The target is a DUF4936 domain-containing protein from unclassified Betaproteobacteria.

Target sequence: MNYYVYYKLDPQAVLVARSRINELFEKIQQQFGVQGRWMRRRDDPTTYMEVYEGVKDETAFEAVMATEGPAVAPNRRLERFVSA

Starting antibody Fv, with heavy (HC) and light (LC) chains each numbered sequentially: VH: EVQLVESGGGLVQPGGSLRLSCAASGFSVYNYSIHWVRQAPGKGLEWVAKIRRQYGLIYYADSVKGRFTISADTSKNTAYLQMNSLRAEDTAVYYCSRFIFSRAEGSEVYWGQGTLVTVSS VL: DIQMTQSPSSLSASVGDRVTITCRASQDISIELAWYQQKPGKAPKLLIYSADTLESGVPSRFSGSRSGTDFTLTISSLQPEDFATYYCQQNYDIRAFTFGQGTKVEIK

A model of the two together, with the target as the first chain:
Amino acid sequence: MNYYVYYKLDPQAVLVARSRINELFEKIQQQFGVQGRWMRRRDDPTTYMEVYEGVKDETAFEAVMATEGPAVAPNRRLERFVSA
Amino acid sequence: EVQLVESGGGLVQPGGSLRLSCAASGFSVYNYSIHWVRQAPGKGLEWVAKIRRQYGLIYYADSVKGRFTISADTSKNTAYLQMNSLRAEDTAVYYCSRFIFSRAEGSEVYWGQGTLVTVSS
Amino acid sequence: DIQMTQSPSSLSASVGDRVTITCRASQDISIELAWYQQKPGKAPKLLIYSADTLESGVPSRFSGSRSGTDFTLTISSLQPEDFATYYCQQNYDIRAFTFGQGTKVEIK
């Protein structure tokens, strides 16, 4: 399963979110072997996206995102994608 | 092939310093967490420190905070443990390790052979 | 830090016995618990990870289970090669992967 998680961040929150995303990515690699990527929307620089591809244990991954994700940003949208 | 090889152990006096090295091969120390775990003679395993170079994450056990410094040199693909203000209770075999646990993907657990540090007057 | 309380500290058992070793976590760690076997002069060997998942190449007489914050390693029929010390390790907290104190299993 491929996961795309997006939200908006106020400019003042970005430095704290950077520190917290690094810890979240560490947790995701430790538990799932997946390398996360943190991206910013080019045409709306207040919108950010986390990308996690090739996740096998969907139930455990979504539980971790529900528990740990809010430390990065509170209003998170999670989308699931598979190969077309 | 993933390998971890520790070096730099030896005999040192209390209050002295020693630097341990963990040479990695088969992966980059930049992209994976490197841990130090020690074992005093006849005693159990104790987690000591961790570095994730890519994210600038560094953590220590309370027993070593302020005395030990973990670092990594990506160009040499080597992690280091600088040990200062050494005490008799720091006497141990020191292992470097890499841990990933995934129920679905399997484990990626690697240990070096260990290097002995003896702190004795 | 998350404390792992492992018991017993040692035990003696005969070949063929069922052996049970427990670890209790000081807080919820989900399933993020590993079990290691260590023989003298060797690095630890992974037996079980994610509480109950058997590592490749480990005999099926080893099993793991979880009830809340209590974790159990079971050896269903102890063999002479199982003389070793066993450790649990929590890997829930990315800031510190703490170990239990260990259990020495002696064959008698």
């Amino acid at each position: 399963m491929n996961y795309y998680v997006y939200y908006k961040l106020d400019p003042q929150a970005v430095l704290v979110a950077r520190s917290r995303i690094n810890e979240l990515f560490e947790k995701i690699q430790q538990q799932f072997g997946v390398q996360g990527r943190w991206m910013r929307r080019r045409d709306d620089p207040t919108t950010y996206m986390e990308v996690y591809e090739g996740v096998k244990d969907e139930t455990a991954f979504e539980a971790v995102m529900a528990t740990e994700g809010p430390a990065v940003a509170p209003n998170r949208r999670l989308e699931r994608f598979v190969s077309a | 092939e993933v390998q971890l090889v520790e070096s730099g152990g030896g005999l040192v006096q209390p209050g002295g310093s020693l630097r341990l090295s963990c040479a990695a091969s088969g992966f980059s120390v930049y992209n994976y967490s490197i841990h130090w775990v020690r074992q005093a003679p006849g005693k159990g395993l104790e987690w000591v420190a961790k570095i994730r170079r890519q994210y600038g994450l560094i953590y220590y056990a309370d027993s070593v905070k302020g005395r030990f410094t973990i670092s990594a040199d990506t160009s040499k693909n080597t992690a280091y443990l600088q040990m200062n203000s050494l005490r008799a209770e720091d006497t141990a075999v020191y292992y470097c390790s890499r841990f990933i646990f995934s129920r679905a993907e399997g484990s990626e657990v690697y240990w070096g052979q260990g290097t002995l540090v003896t702190v004795s007057s | 830090d998350i404390q792992m309380t492992q018991s017993p500290s040692s035990l003696s058992a005969s070949v063929g016995d069922r052996v049970t070793i427990t670890c209790r976590a000081s807080q919820d760690i989900s399933i993020e618990l590993a079990w290691y076997q260590q023989k003298p002069g060797k690095a630890p060997k992974l037996l079980i990870y994610s509480a109950d998942t058997l590592e490749s190449g480990v005999p099926s007489r080893f099993s793991g289970s979880r009830s809340g914050t209590d974790f159990t390693l079971t050896i269903s029929s102890l063999q002479p090669e199982d003389f070793a010390t066993y450790y649990c390790q929590q890997n829930y907290d990315i800031r510190a992967f703490t170990f239990g104190q260990g259990t020495k299993v002696e064959i008698k």

All structures and binding outcomes here come from computational prediction, not measurement.

The first variant changes HC tyrosine 32 to alanine and HC arginine 52 to glutamate. Predicted affinity falls sharply. In the starting design, the tyrosine rests against target Gln29, while the arginine forms a salt bridge with target Glu26 and hydrogen bonds to Gln29 and Gln35. The variant cannot be placed reliably, so repulsion between the glutamates is only a plausible explanation.

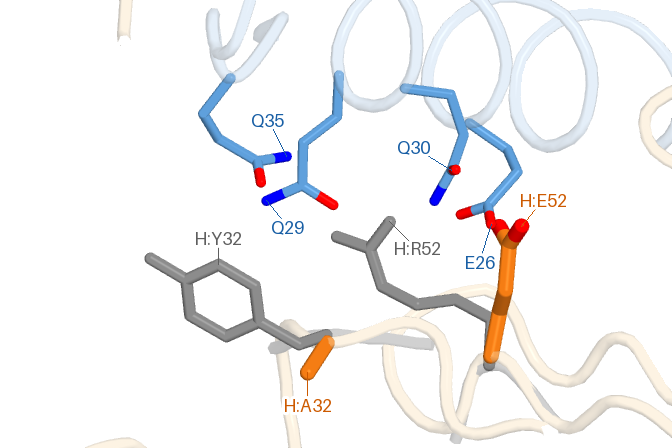
HC arginine 52 to glutamate and tyrosine 32 to alanine, overlaid on the earlier pose, with old side chains gray, new ones orange, and target Glu26, Gln29 and Gln35 blue. These views use one predicted model apiece and draw its polar contacts as dashes; the text counts only contacts that most of the models share.

Next come HC tyrosine 32 to histidine, tyrosine 55 to asparagine and phenylalanine 101 to tyrosine. Predicted affinity falls below that of the start. HC Asn55 still holds target Asn22 but gives up the ring's packing against Phe25 and Glu26, and HC His32 only grazes target Gln29. HC Tyr101 keeps the backbone bond to target Gln30, so lost aromatic packing is the likelier cost.

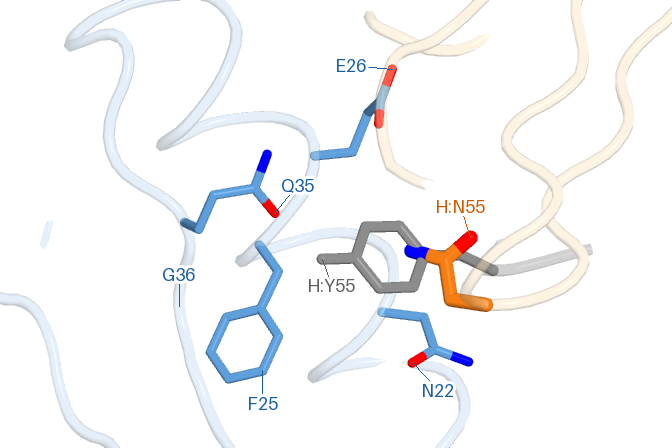
HC tyrosine 55 to asparagine, beside target Asn22, Phe25 and Glu26.

Changing HC asparagine 31 to arginine, HC serine 33 to glycine and LC arginine 95 to lysine leaves predicted affinity about level. The serine's hydrogen bond to target Glu26 disappears, but HC Arg31 retains a backbone bond with target Gln29, and LC Lys95 still pairs with target Glu23. The start remains the running best.

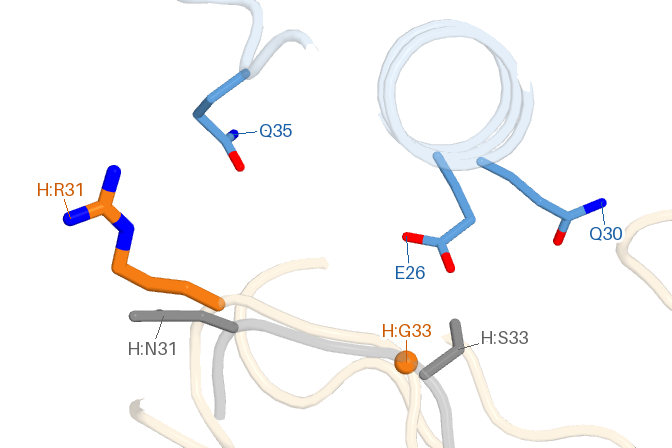
HC asparagine 31 to arginine and serine 33 to glycine, near target Glu26, Gln30 and Gln35.

With HC arginine 52 to asparagine and LC tyrosine 92 to lysine, predicted affinity falls. The short, neutral asparagine loses the arginine's bonds to target Glu26, Gln29 and Gln35. LC Lys92 gains a salt bridge with target Glu68, apparently too little to compensate.

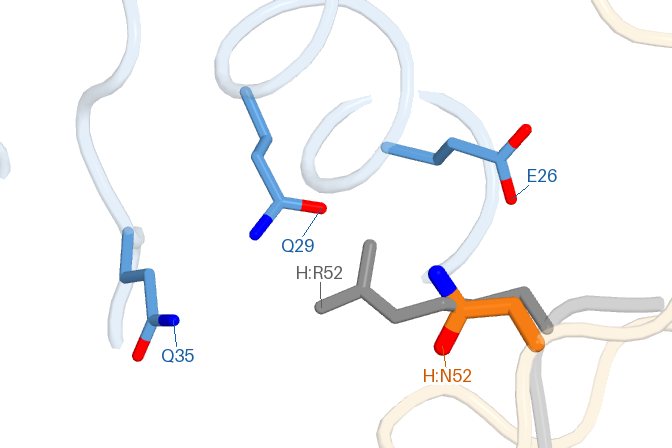
HC arginine 52 to asparagine, with target Glu26, Gln29 and Gln35.

The next variant pairs HC arginine 52 to histidine with HC alanine 104 to lysine, and predicted affinity rises. The histidine keeps a hydrogen bond to target Gln29, though the salt bridge to Glu26 is gone. The lysine lies against target Lys56 and Asp57, as the alanine did, and its charge may suit the aspartate. The contacts do not clearly explain the gain, and both substitutions enter the running best.

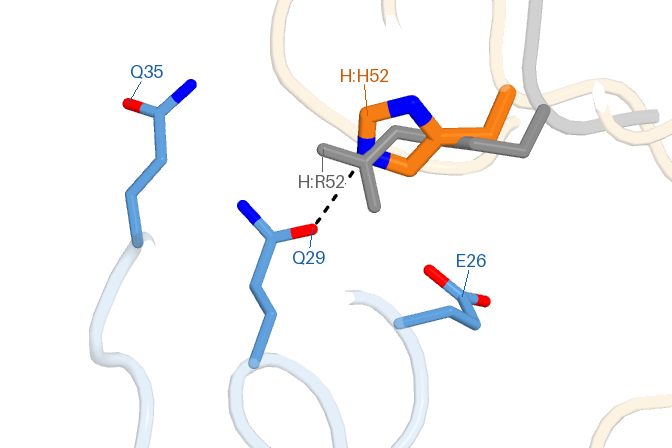
HC arginine 52 to histidine, with target Glu26, Gln29 and Gln35.

HC tyrosine 55 to serine, HC isoleucine 100 to threonine and LC glutamate 32 to lysine follow. Predicted affinity falls steeply, and no dependable binding geometry emerges. The tyrosine had covered target Asn22, Phe25 and Glu26, and the glutamate had paired with target Lys27. Shrinking the former while reversing the latter's charge could remove both packing and attraction.

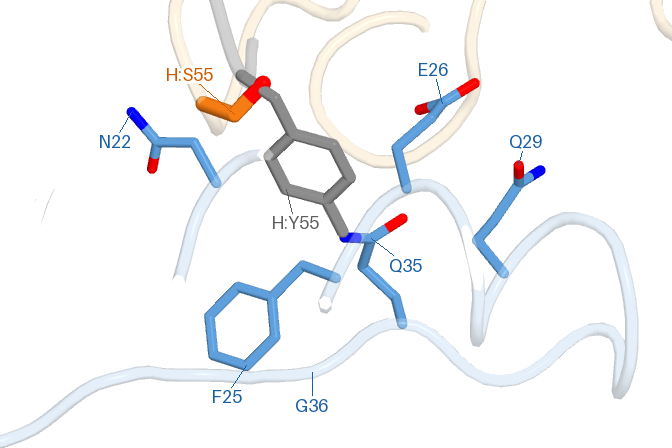
HC tyrosine 55 to serine, near target Asn22, Phe25 and Glu26.

When LC tyrosine 92 to glutamine is combined with LC arginine 95 to asparagine, predicted affinity falls a long way. LC Gln92 preserves the backbone bond with target Lys27, but LC Asn95 loses the salt bridge to target Glu23. The bridge between LC Glu32 and target Lys27 also breaks, suggesting that lost charge pairing is to blame.

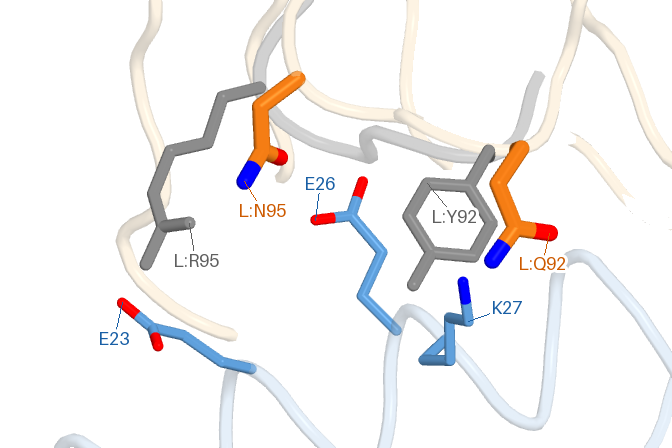
LC tyrosine 92 to glutamine and arginine 95 to asparagine, with target Glu23, Glu26 and Lys27.

Another variant takes HC tyrosine 55 to asparagine and HC serine 102 to alanine. Predicted affinity rises, making this the running best. HC Asn55 trades ring packing for hydrogen bonds to target Glu26 and Gln35, while HC His52 switches its bond from target Gln29 to Glu26. HC Ala102 stays against target Phe32, a reasonable partner for a methyl group.

The same asparagine appeared in an earlier, unfavorable variant without making those bonds. Having histidine instead of arginine at HC 52 may let it settle differently, although the accompanying substitutions differ too.

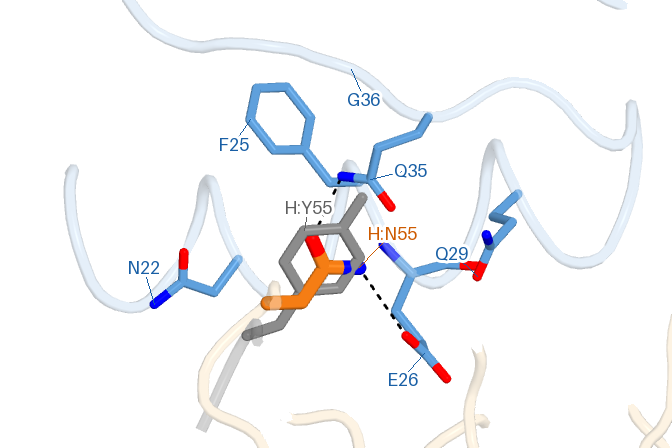
HC tyrosine 55 to asparagine, among target Asn22, Phe25, Glu26 and Gln35.

Next are HC arginine 53 to leucine, HC glutamate 105 to arginine and LC phenylalanine 97 to tyrosine. Predicted affinity rises again, and all three carry forward. Where the glutamate met target Phe32 and Lys56, HC Arg105 lies against target Gly33 and bonds to the backbone of Gly54. LC Tyr97 keeps its ring against target Gln30 and adds a hydrogen bond. HC 53 makes no consistent target contact either way, so the new bonds are plausible contributors, though neither is tested alone.

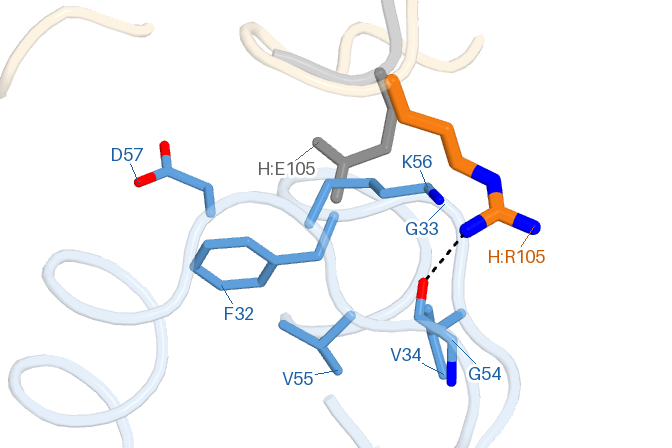
HC glutamate 105 to arginine, near target Phe32, Gly33, Gly54 and Lys56.

After HC histidine 52 to serine and HC lysine 104 to histidine, predicted affinity falls. The serine still hydrogen bonds to target Glu26 but lacks the ring's packing. HC His104 gains a bond to target Asp57 while letting go of Lys56. Reduced surface contact, or the lost positive charge, may outweigh that bond.

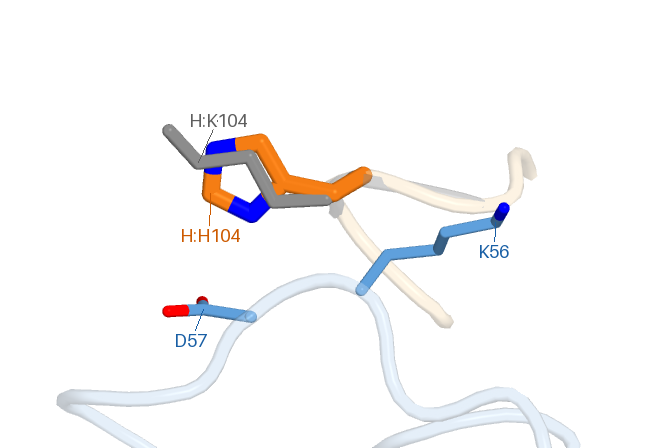
HC lysine 104 to histidine, beside target Lys56 and Asp57.

HC alanine 102 to leucine, LC asparagine 91 to serine and LC isoleucine 94 to serine together bring a large fall in predicted affinity. The isoleucine had spanned target Glu23, Glu26 and Lys27, whereas its replacement reaches only Glu23. The leucine meets target Gln31 instead of Phe32. The whole binder shifts and HC Lys104 loses its packing, perhaps because bulk is added at one spot and removed at another.

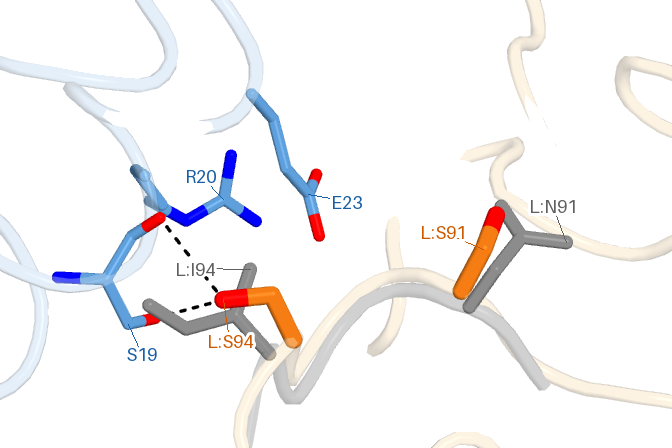
LC isoleucine 94 to serine and asparagine 91 to serine, with the old binder overlaid on the new pose near target Ser19, Arg20 and Glu23.

The following variant carries HC lysine 50 to serine and LC glutamate 32 to histidine. Predicted affinity falls far below the running best. The lysine had formed a salt bridge with target Glu26, and the glutamate had leaned on target Gln31. Leaving Glu26 without that partner could be costly, but the modelled complex is too uncertain to show new contacts.

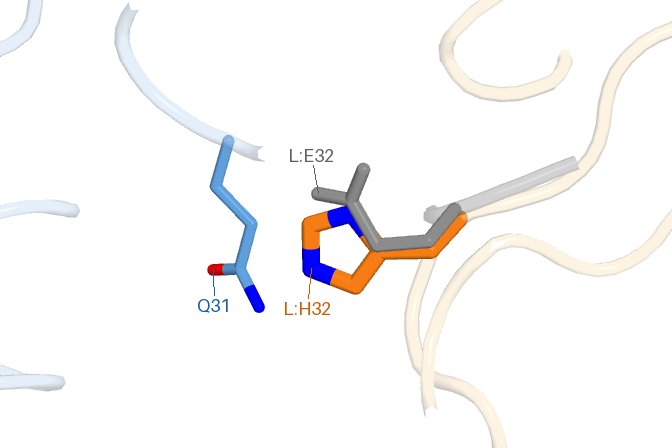
LC glutamate 32 to histidine, overlaid on the earlier pose beside target Gln31.

With HC tyrosine 32 to serine, HC phenylalanine 101 to valine and LC arginine 95 to leucine, predicted affinity falls heavily. HC Val101 loses the backbone-to-backbone bond with target Gln30, a reminder that side chains can influence main-chain contacts. The uncharged LC Leu95 no longer engages target Glu23. Either loss could matter, while HC 32 only brushes target Gln29 before and after.

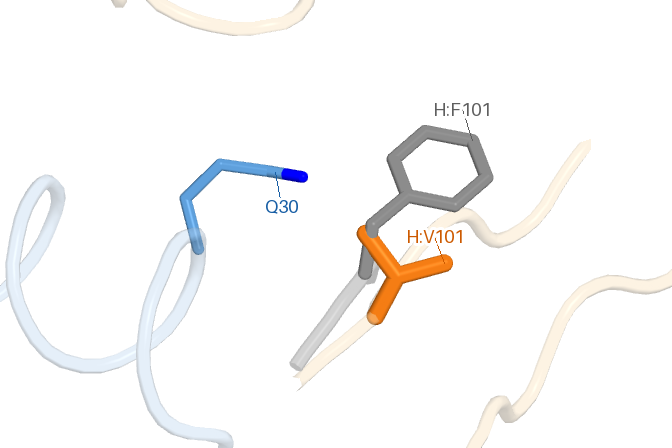
HC phenylalanine 101 to valine, next to target Gln30.

Then come HC alanine 102 to valine, HC arginine 105 to proline and LC isoleucine 94 to valine. Predicted affinity falls. Both valines retain their predecessors' contacts, but the proline loses hold of target Gly33 and Gly54. The salt bridge between LC Arg95 and target Glu23 also disappears, and these losses may together explain the decline.

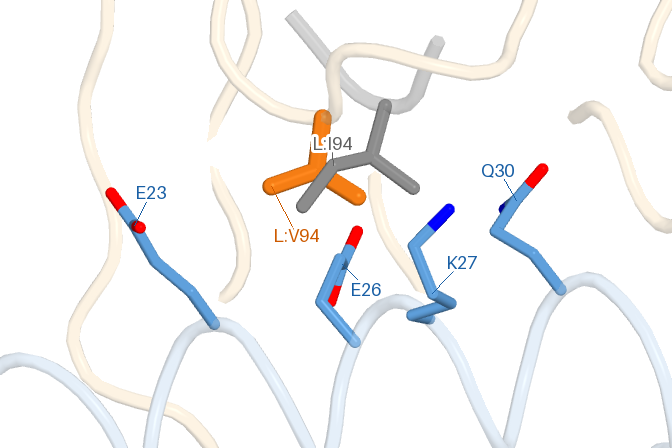
LC isoleucine 94 to valine, with target Glu23, Glu26 and Lys27.

For LC tyrosine 92 to phenylalanine with LC arginine 95 to lysine, predicted affinity is essentially unchanged, and the running best stands. The tyrosine only skimmed target Gln31, so there is little for the phenylalanine to lose. Lysine again preserves the bridge to target Glu23, suggesting that either positive side chain serves.

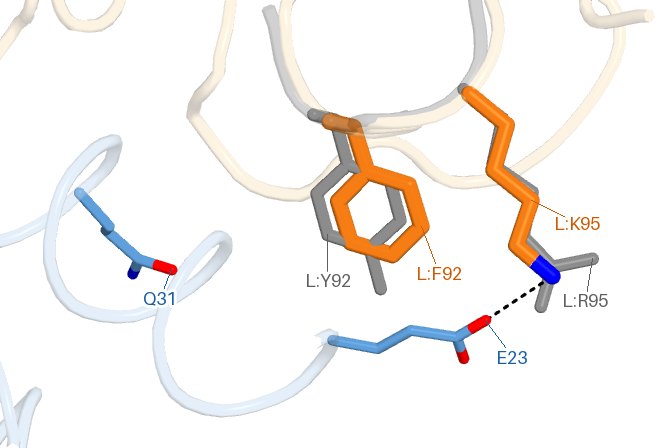
LC arginine 95 to lysine and tyrosine 92 to phenylalanine, near target Glu23 and Gln31.

The overall best carries HC His52, Leu53, Asn55, Ala102, Lys104 and Arg105, plus LC Tyr97. Its predicted affinity is far above the start's, and its interface is modelled with confidence.

Final sequence: VH: EVQLVESGGGLVQPGGSLRLSCAASGFSVYNYSIHWVRQAPGKGLEWVAKIHLQNGLIYYADSVKGRFTISADTSKNTAYLQMNSLRAEDTAVYYCSRFIFARKRGSEVYWGQGTLVTVSS VL: DIQMTQSPSSLSASVGDRVTITCRASQDISIELAWYQQKPGKAPKLLIYSADTLESGVPSRFSGSRSGTDFTLTISSLQPEDFATYYCQQNYDIRAYTFGQGTKVEIK

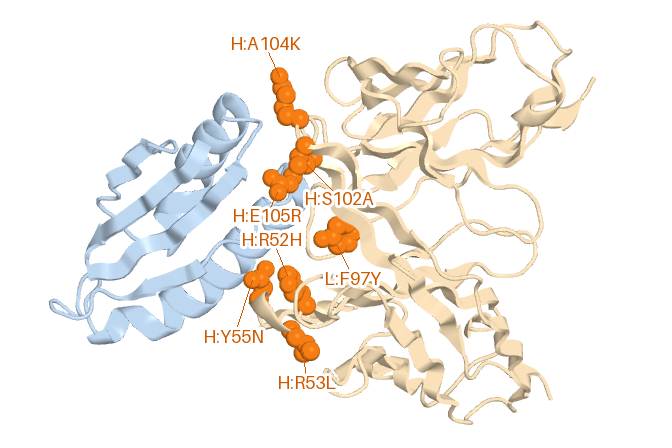
The final complex, with the target pale blue, the binder pale orange and side chains that differ from the start as orange spheres.

The predictions favor a binder that meets the target's helix from Asn22 to Phe32 with positive charges and hydrogen bonds. Target Glu26 is well served by lysine at HC 50, supported by histidine at HC 52 and asparagine at HC 55 in combination. Target Glu23 calls for arginine or lysine at LC 95, with isoleucine at LC 94 lying along the helix. Target Gln30 suits tyrosine at LC 97 and an aromatic residue at HC 101 that preserves the backbone bond. Toward the neighboring loops, the favored set is a small alanine at HC 102 and long, positive side chains at HC 104 and 105.

Because substitutions always came in groups, these preferences remain inferences. The predictions argue against placing an acid beside target Glu26, removing the charge at HC 50 or LC 95, putting lysine or histidine at LC 32, and enlarging HC 102 while shrinking LC 94.